Client: My target is a DNA-binding LytR/AlgR family response regulator from Bacteroidota, possibly just one domain of it.

Target sequence: MPEQELRQENQTAVTISDSMDLSFLYFRYDRKMVKVMLNDIQYIESLKDYVRINTTKGPVITKYAITSLEAVLPSLSFIRVHRSYLVSLDKIDSYTQDEISIANIIMPIGKMYRMQVLGILTQSNS

Starting minibinder: QRPTLEGKAEATPRQAEIFERIYAENGGLRLSLEEIADRVARQVFEELDRLGDDEPMVIYFRIRLQ

Co-folded model of the target and the binder:
Amino acid sequence: MPEQELRQENQTAVTISDSMDLSFLYFRYDRKMVKVMLNDIQYIESLKDYVRINTTKGPVITKYAITSLEAVLPSLSFIRVHRSYLVSLDKIDSYTQDEISIANIIMPIGKMYRMQVLGILTQSNS
Amino acid sequence: QRPTLEGKAEATPRQAEIFERIYAENGGLRLSLEEIADRVARQVFEELDRLGDDEPMVIYFRIRLQ
């Protein structure tokens, strides 16, 4: 089937070199296309069969698995902190051993994620 | 410099073909690389629509300085 030539089971990432670093996603759901700039993403929440991508320009809700989205996004910029949350490192306001604060929203750090997450956060912040 | 395809998951051969054609037709003189990416994503999604494929998909683009 020709559609097998257009998609991999996971995702396609295309890098185009230019004079400025810009990264963005195109989501396809229900025959619609939504473009999301990575710099606008604050955090991503898993909602069953959907993700809510919380951006500085408002939420984007699309049918997609958070584990698949985690695999597409740059691991130096986004980290999985909970089975339900993927966060932008640049947008973290503060954290404790159990919680992360972004844009006045507090979310938990999952027990299975704690060691790696805190390791990364203590290397890169105040 | 010439754009290259790279990232965590490589583009499929058909996606790479679509990119190269759109870039060759538009990239040198008229469209920014972001506008080329918009057209590539739109064409990929429209081709899937024409084939009756309605599965969710995401395409990640990164325009990187050289």
């Amino acid at each position: 089937m020709p559609e097998q030539e257009l998609r991999q089971e996971n995702q396609t990432a295309v890098t185009i070199s230019d004079s400025m670093d810009l990264s963005f996603l195109y989501f396809r759901y229900d025959r619609k296309m939504v473009k999301v700039m990575l710099n606008d993403i604050q955090y991503i929440e898993s909602l069953k069969d959907y993700v809510r991508i919380n951006t500085t320009k408002g939420p984007v809700i699309t049918k997609y698995a958070i584990t698949s989205l985690e695999a597409v996004l740059p691991s130096l910029s986004f980290i999985r902190v909970h089975r339900s949350y993927l966060v932008s490192l640049d947008k973290i306001d503060s954290y404790t051993q159990d919680e992360i604060s972004i844009a006045n929203i507090i979310m938990p750090i999952g027990k299975m994620y704690r060691m790696q997450v805190l390791g990364i956060l203590t290397q890169s912040n105040s | 410099q010439r754009p290259t395809l790279e990232g965590k998951a490589e583009a499929t051969p058909r996606q790479a073909e679509i990119f190269e054609r759109i870039y060759a037709e538009n990239g040198g003189l008229r469209l920014s690389l972001e506008e080329i990416a918009d057209r590539v994503a739109r064409q990929v999604f429209e081709e899937l629509d024409r084939l009756g494929d309605d599965e969710p998909m995401v395409i990640y683009f990164r325009i990187r300085l050289q």

How does the binder sit?

Consultant: Its second strand, around I59 to I63, pairs through backbone hydrogen bonds with the target strand running from L22 to Y26. Its second helix covers target F24, Y26 and M33, with salt bridges to K35 and R28. The structures and all verdicts on binding here are computed, not measured. Each candidate is compared with the incumbent, the best design so far.

Client: What does M57->F do?

Consultant: Binder M57, in the loop before the second strand, lies against target R7 and R28 and shares a backbone hydrogen bond with R28. The candidate ranks higher and becomes the incumbent. F57 only grazes the target, but the pose shifts, bringing binder K8 onto target V72 and binder P56 onto target Y64. The gain probably comes from that repositioning.

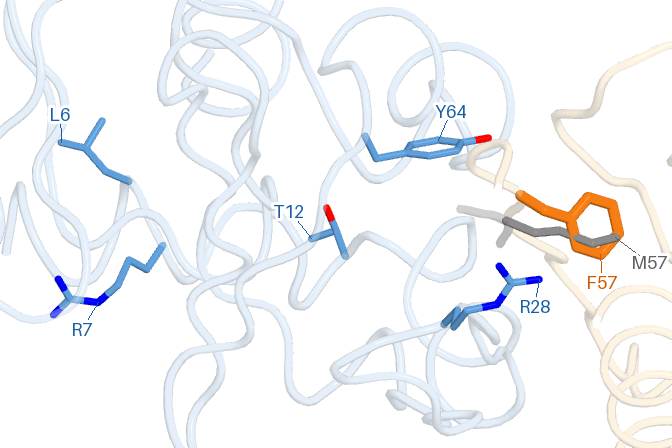
M57->F near target R7, R28 and Y64, with the old side chain gray, the new one orange and target residues blue. Each close-up shows one of several predicted models, with close polar atoms joined by dashes; the text goes by what most predictions agree on, which may be fewer bonds.

Client: And I63->A?

Consultant: Binder I63 pairs with the backbone of target L22 and rests on L22 and F24. Predicted affinity is about unchanged, so the incumbent stays. Alanine keeps the backbone bond and the F24 contact, suggesting that bulk matters little here.

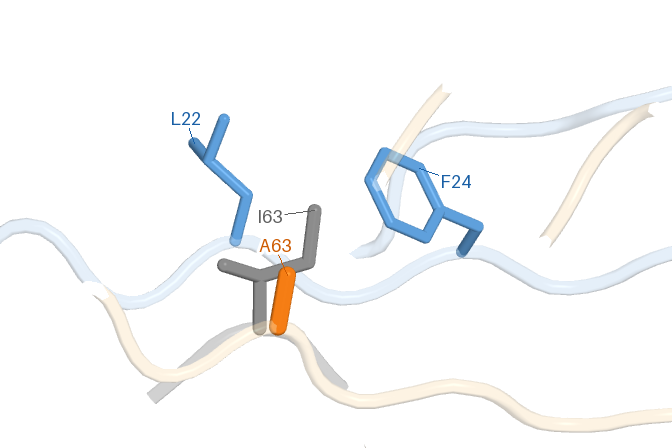
I63->A beside target L22 and F24.

Client: What about V58->I/Y60->L?

Consultant: On the second strand, V58 touches target F27 and Y64, while Y60 hydrogen-bonds to target S23 and contacts L25, L38 and P74. This pair is predicted to bind better, and both mutations carry forward. I58 reaches target L25, S68 and L69; L60 gives up the hydrogen bond and adds V72. Aliphatic side chains plausibly suit this largely hydrophobic patch, though neither mutation can be credited alone.

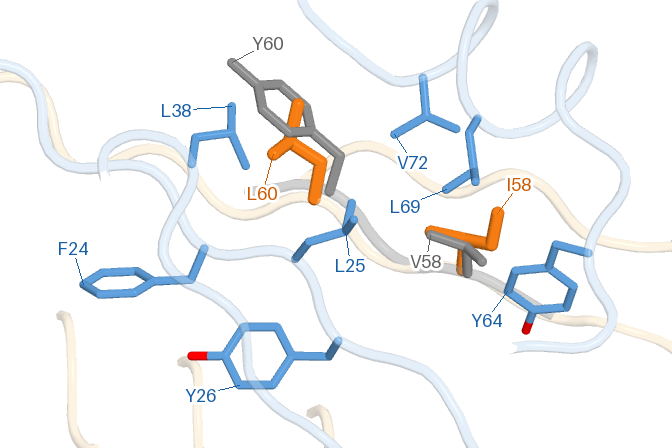
V58->I/Y60->L among target L25, L38, Y64, L69 and V72.

Client: How does R62->E/I63->A fare?

Consultant: Binder R62 only brushes target L22 and S23, and I63 still sits on L22 and F24. The candidate scores below the incumbent. A63 keeps its backbone bond but loses F24, and E62 makes little contact. Since I63->A was neutral earlier, I suspect the new negative charge near target D21, but the pair doesn't isolate it.

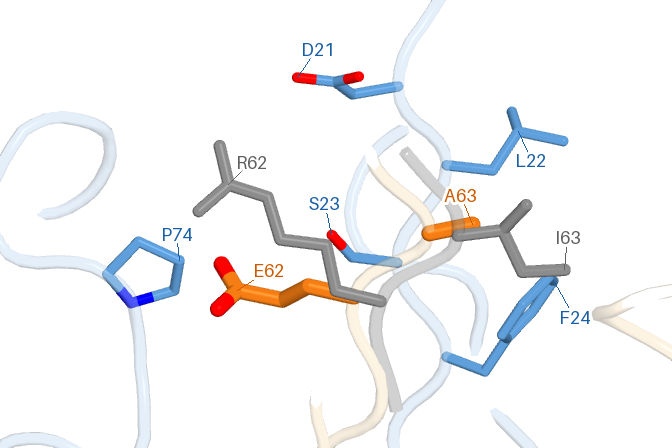
R62->E/I63->A near target D21, L22 and F24.

Client: What happens with E55->G?

Consultant: Binder E55 is a loop residue whose backbone hydrogen-bonds to target R28. Predicted affinity decreases sharply. That bond survives, but the pose moves and binder I58 leaves target S68 and L69. Glycine may make the loop too flexible to position the following strand.

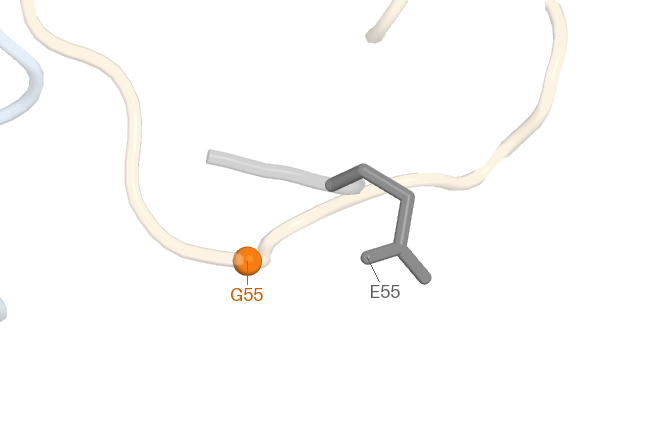
E55->G, with the old binder laid onto the new pose.

Client: And D38->G/P56->L?

Consultant: Binder D38, on the second helix, hydrogen-bonds to target Y26 and forms a salt bridge with K35; P56 leans on target Y64. The pair ranks far lower. L56 still touches Y64, whereas G38 loses both polar links. That loss is a likely cause, and glycine also tends to weaken helices, though removing the proline may contribute.

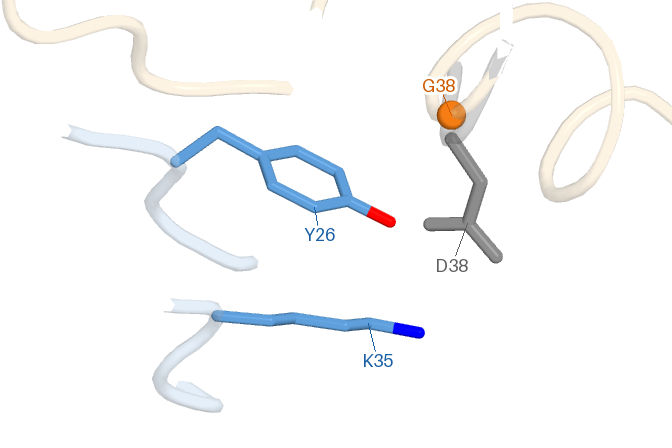
D38->G beside target Y26 and K35.

Client: What about D53->R?

Consultant: The backbone of binder D53, in the loop, hydrogen-bonds to target R28. This mutation is computed to be strongly unfavorable. The bond disappears, and binder F45 slides off target Y26 and F27. A positive charge next to the target's arginine may push the loop away.

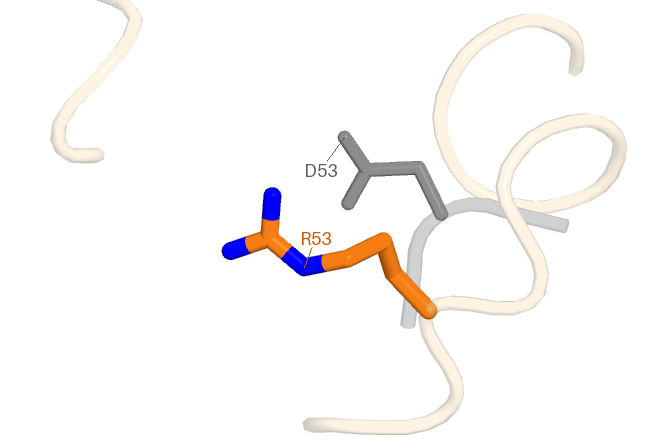
D53->R, with the old binder laid onto the new pose.

Client: How about D38->N/R42->V?

Consultant: D38 holds target Y26 and K35, while R42, a helical turn along, skims target M33. The candidate is predicted to bind worse. N38 keeps the Y26 hydrogen bond but loses the salt bridge, and V42 makes no lasting contact. The charge at 38 seems useful, though valine's poor fit in helices could also matter.

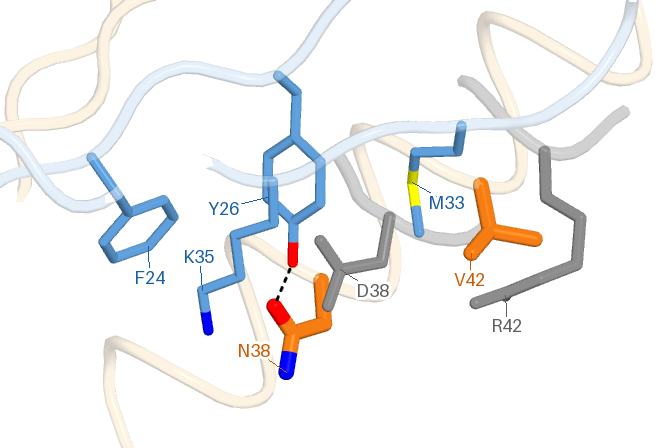
D38->N/R42->V near target Y26, M33 and K35.

Client: And E34->A?

Consultant: Binder E34, on the same helix, rests on target F24 and forms another salt bridge with K35. The change ranks lower. Alanine hardly reaches F24 and cannot pair with the lysine, which supports the idea that K35 favors acidic partners.

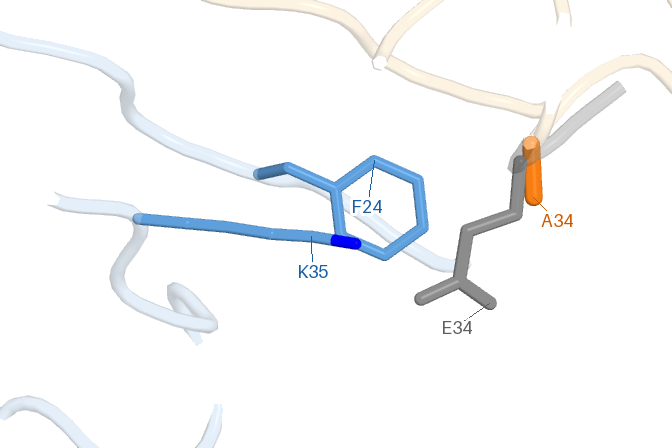
E34->A beside target F24 and K35.

Client: What does F57->E/I59->M do?

Consultant: The backbone of binder F57 now hydrogen-bonds to target Y64, and I59 both pairs with and lies against target Y26. The candidate scores far below the incumbent. In a shifted pose, E57 bonds to the backbone of target R28 instead, and M59 keeps the strand pairing but loses side-chain contact with Y26. Either change could be responsible.

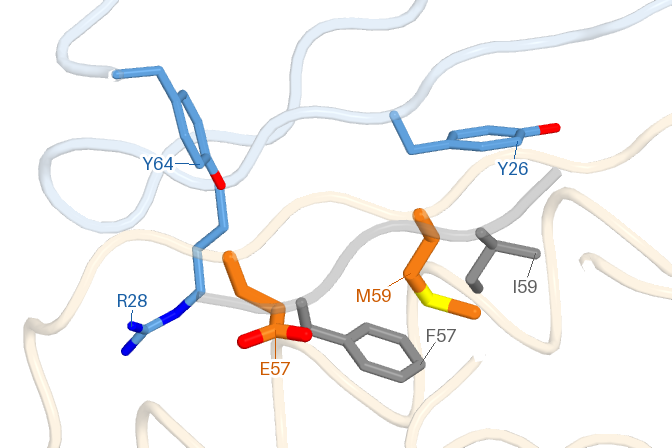
F57->E/I59->M near target Y26, R28 and Y64.

Client: And F45->N/I63->P?

Consultant: Binder F45, on the second helix, covers target Y26, F27, R28 and M33, and I63 pairs with target L22. Predicted affinity decreases. N45 makes hydrogen bonds to target R28 and R31 but leaves the aromatic rings. Proline has no backbone NH, and the L22 pairing is lost. Both losses plausibly hurt.

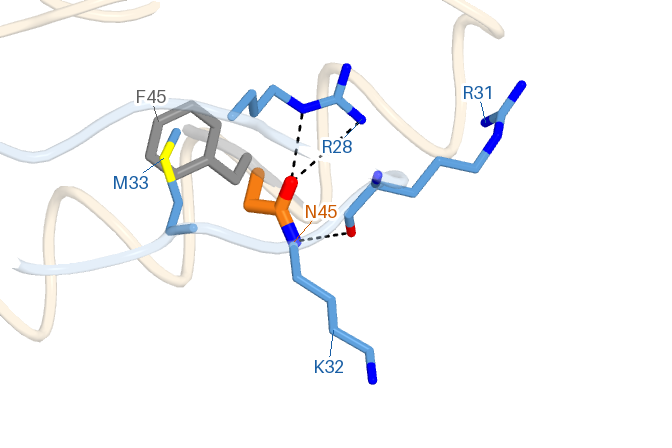
F45->N near target R28, R31, K32 and M33.

Client: What about K8->R?

Consultant: Binder K8, on the first strand, hydrogen-bonds to the backbone of target A71 and touches V72. The candidate is predicted to bind much worse. Arginine loses the bond and scarcely meets V72 as the pose shifts. The charge is unchanged, so its broader tip may be the problem.

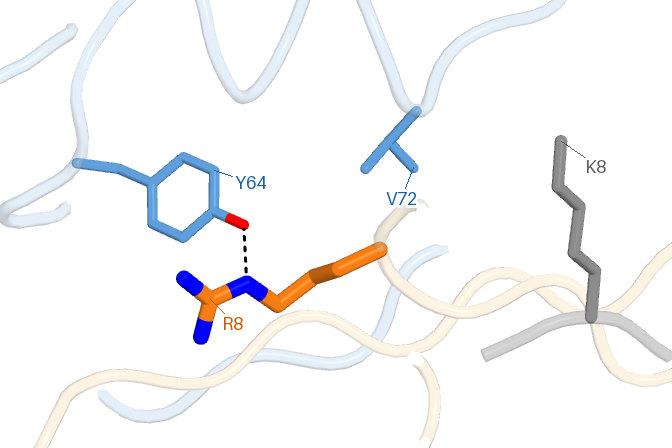
K8->R near target Y64 and V72.

Client: How does E10->Y/I59->L fare?

Consultant: Binder E10, also on the first strand, touches target S68, and I59 sits on target Y26. The candidate scores above the incumbent and replaces it. The pose shifts, with Y10 against target M1, E3 and V72, while L59 keeps the pairing and packing with Y26. Binder A37 and F61 also settle onto target F24. Broader hydrophobic contact is a plausible reason, but the credit belongs to the pair.

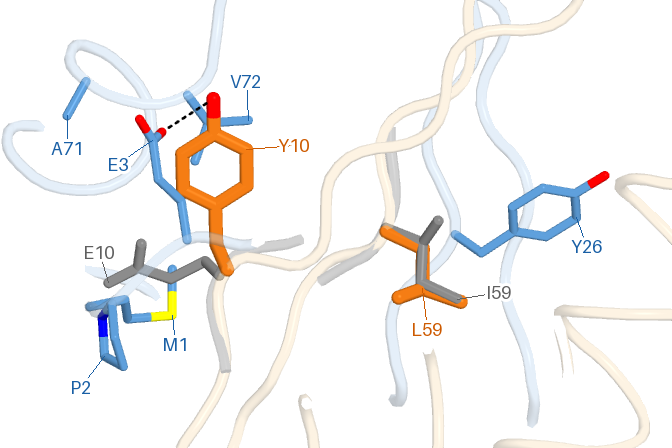
E10->Y/I59->L near target M1, E3, Y26 and V72.

Client: And A16->I/I58->L?

Consultant: Binder A16, in the first helix, is just within reach of target Q4, and I58 now contacts target Y64 and V72. The pair is computed to be unfavorable. I16 remains marginal and L58 actually touches more of the target, but binder Y10 leaves target V72 and binder A37 leaves target F24. The local gain may come at the expense of the overall fit.

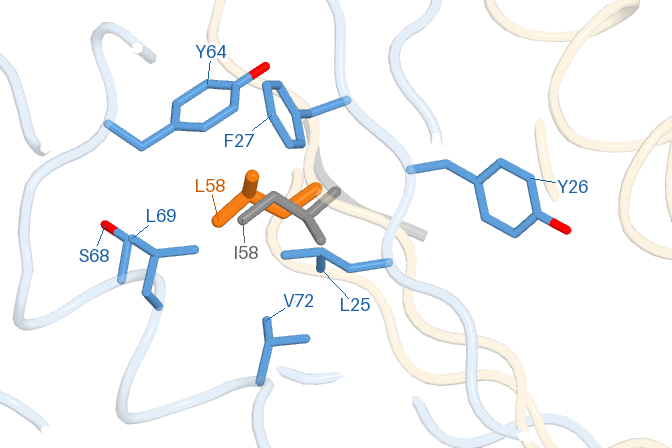
I58->L among target F27, Y64, S68, L69 and V72.

Client: What about E6->V/F19->M?

Consultant: Binder E6 lies against target R7, close to the like-charged E5, and binder F19, in the first helix, rests on target L6. This candidate ranks lower. Neither replacement keeps a steady contact, so any relief from charge repulsion is apparently outweighed.

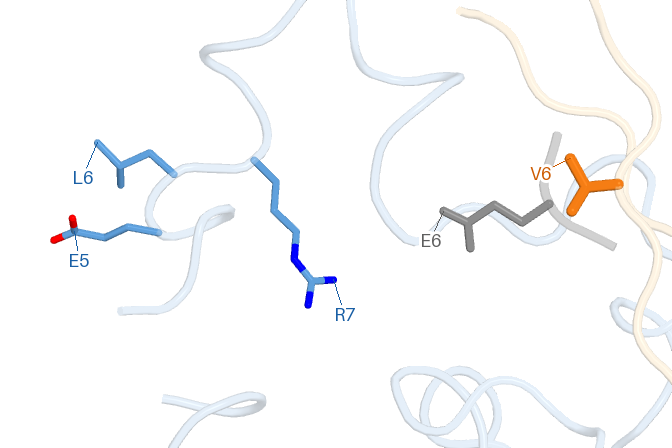
E6->V near target E5, L6 and R7.

Client: And Y10->W?

Consultant: Binder Y10 touches target M1, E3 and V72. With tryptophan, predicted affinity decreases. The larger ring moves to target S68 and A71 while keeping V72, and binder A37 and F61 come off target F24. It appears to favor a less suitable pose.

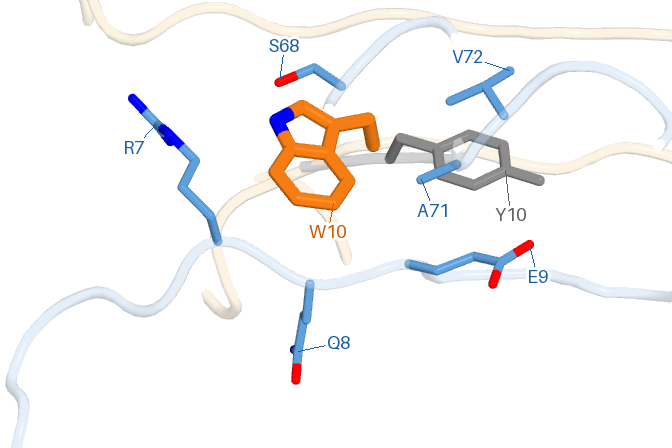
Y10->W near target S68, A71 and V72.

Client: What does F45->L do?

Consultant: In the incumbent, F45 lies on target R28, K32 and M33. The candidate ranks about level, so phenylalanine stays. Leucine touches the same residues, suggesting that hydrophobic bulk is enough here without a ring.

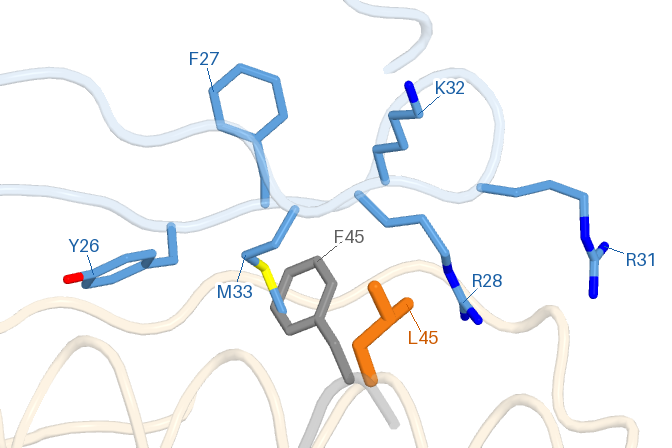
F45->L beside target R28, K32 and M33.

Client: How about R2->L/F19->D?

Consultant: Binder R2, near the chain's start, grazes target E9 and N10, while F19 sits on target L6. The pair scores far below the incumbent. No reliable pose emerges, so there are no new contacts to interpret. A charge placed against a leucine could be costly, but that is conjecture.

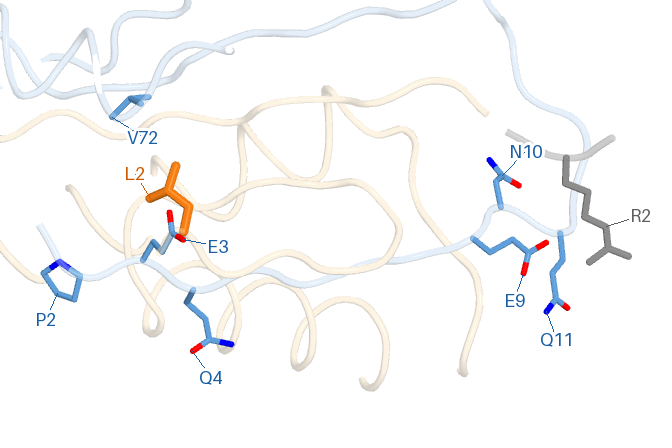
R2->L near target E9 and N10, with the variant laid onto the earlier design's pose.

Client: And A9->K?

Consultant: Binder A9, on the first strand, shares a backbone hydrogen bond with target Q4. The mutation is predicted to bind worse. The pose shifts, the pairing is lost, and K9 only brushes target V72. A long side chain may not fit where these strands meet.

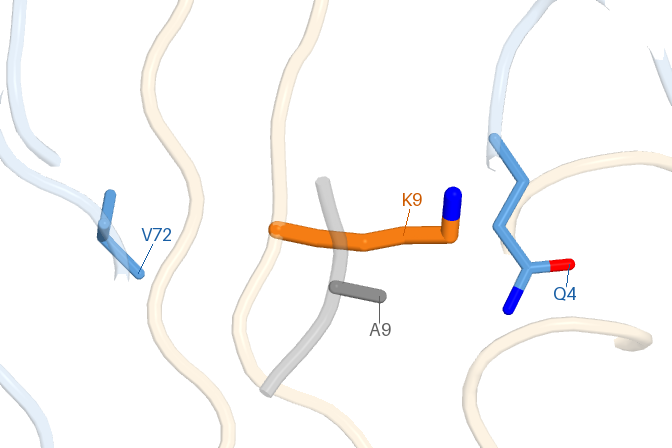
A9->K near target Q4 and V72.

Client: Which design comes out best overall?

Consultant: The one carrying E10->Y/M57->F/V58->I/I59->L/Y60->L. It ranks far higher than the start, with a confidently predicted interface.

Final sequence: QRPTLEGKAYATPRQAEIFERIYAENGGLRLSLEEIADRVARQVFEELDRLGDDEPFILLFRIRLQ

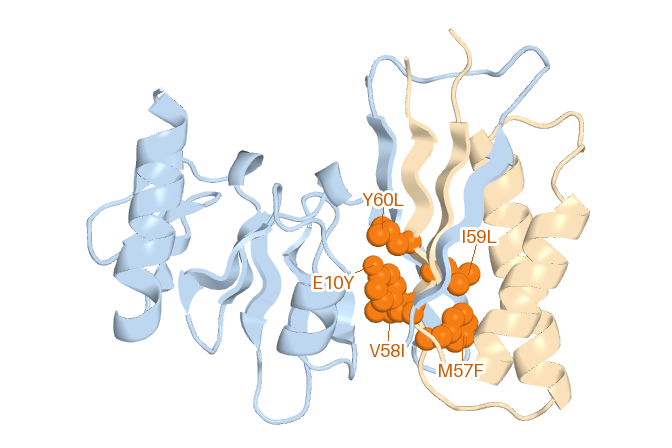
The final complex, with the target pale blue, the binder pale orange and side chains that differ from the start as orange spheres.

Client: So what does this target want from a binder?

Consultant: The predictions favor backbone pairing in two places: binder 59, 61 and 63 along target Y26, F24 and L22, and binder 5 to 11 along the target's N-terminal stretch. They favor aliphatic side chains at binder 58 and 60, facing target L25, L38, Y64 and V72, with leucine at 59 and tyrosine at 10, although each arrived as part of a pair. Phenylalanine is favored at 57, apparently for the pose it supports.

On the second helix, the predictions favor acidic residues at 34 and 38 for target K35, and a bulky hydrophobic one at 45. Position 63 can tolerate alanine.

They disfavor glycine at 55 and arginine at 53, in the loop by target R28, as well as arginine at 8, lysine at 9 and tryptophan at 10. With less certainty, they argue against replacing F19, putting an acid at 62, or breaking the strand pairing with proline.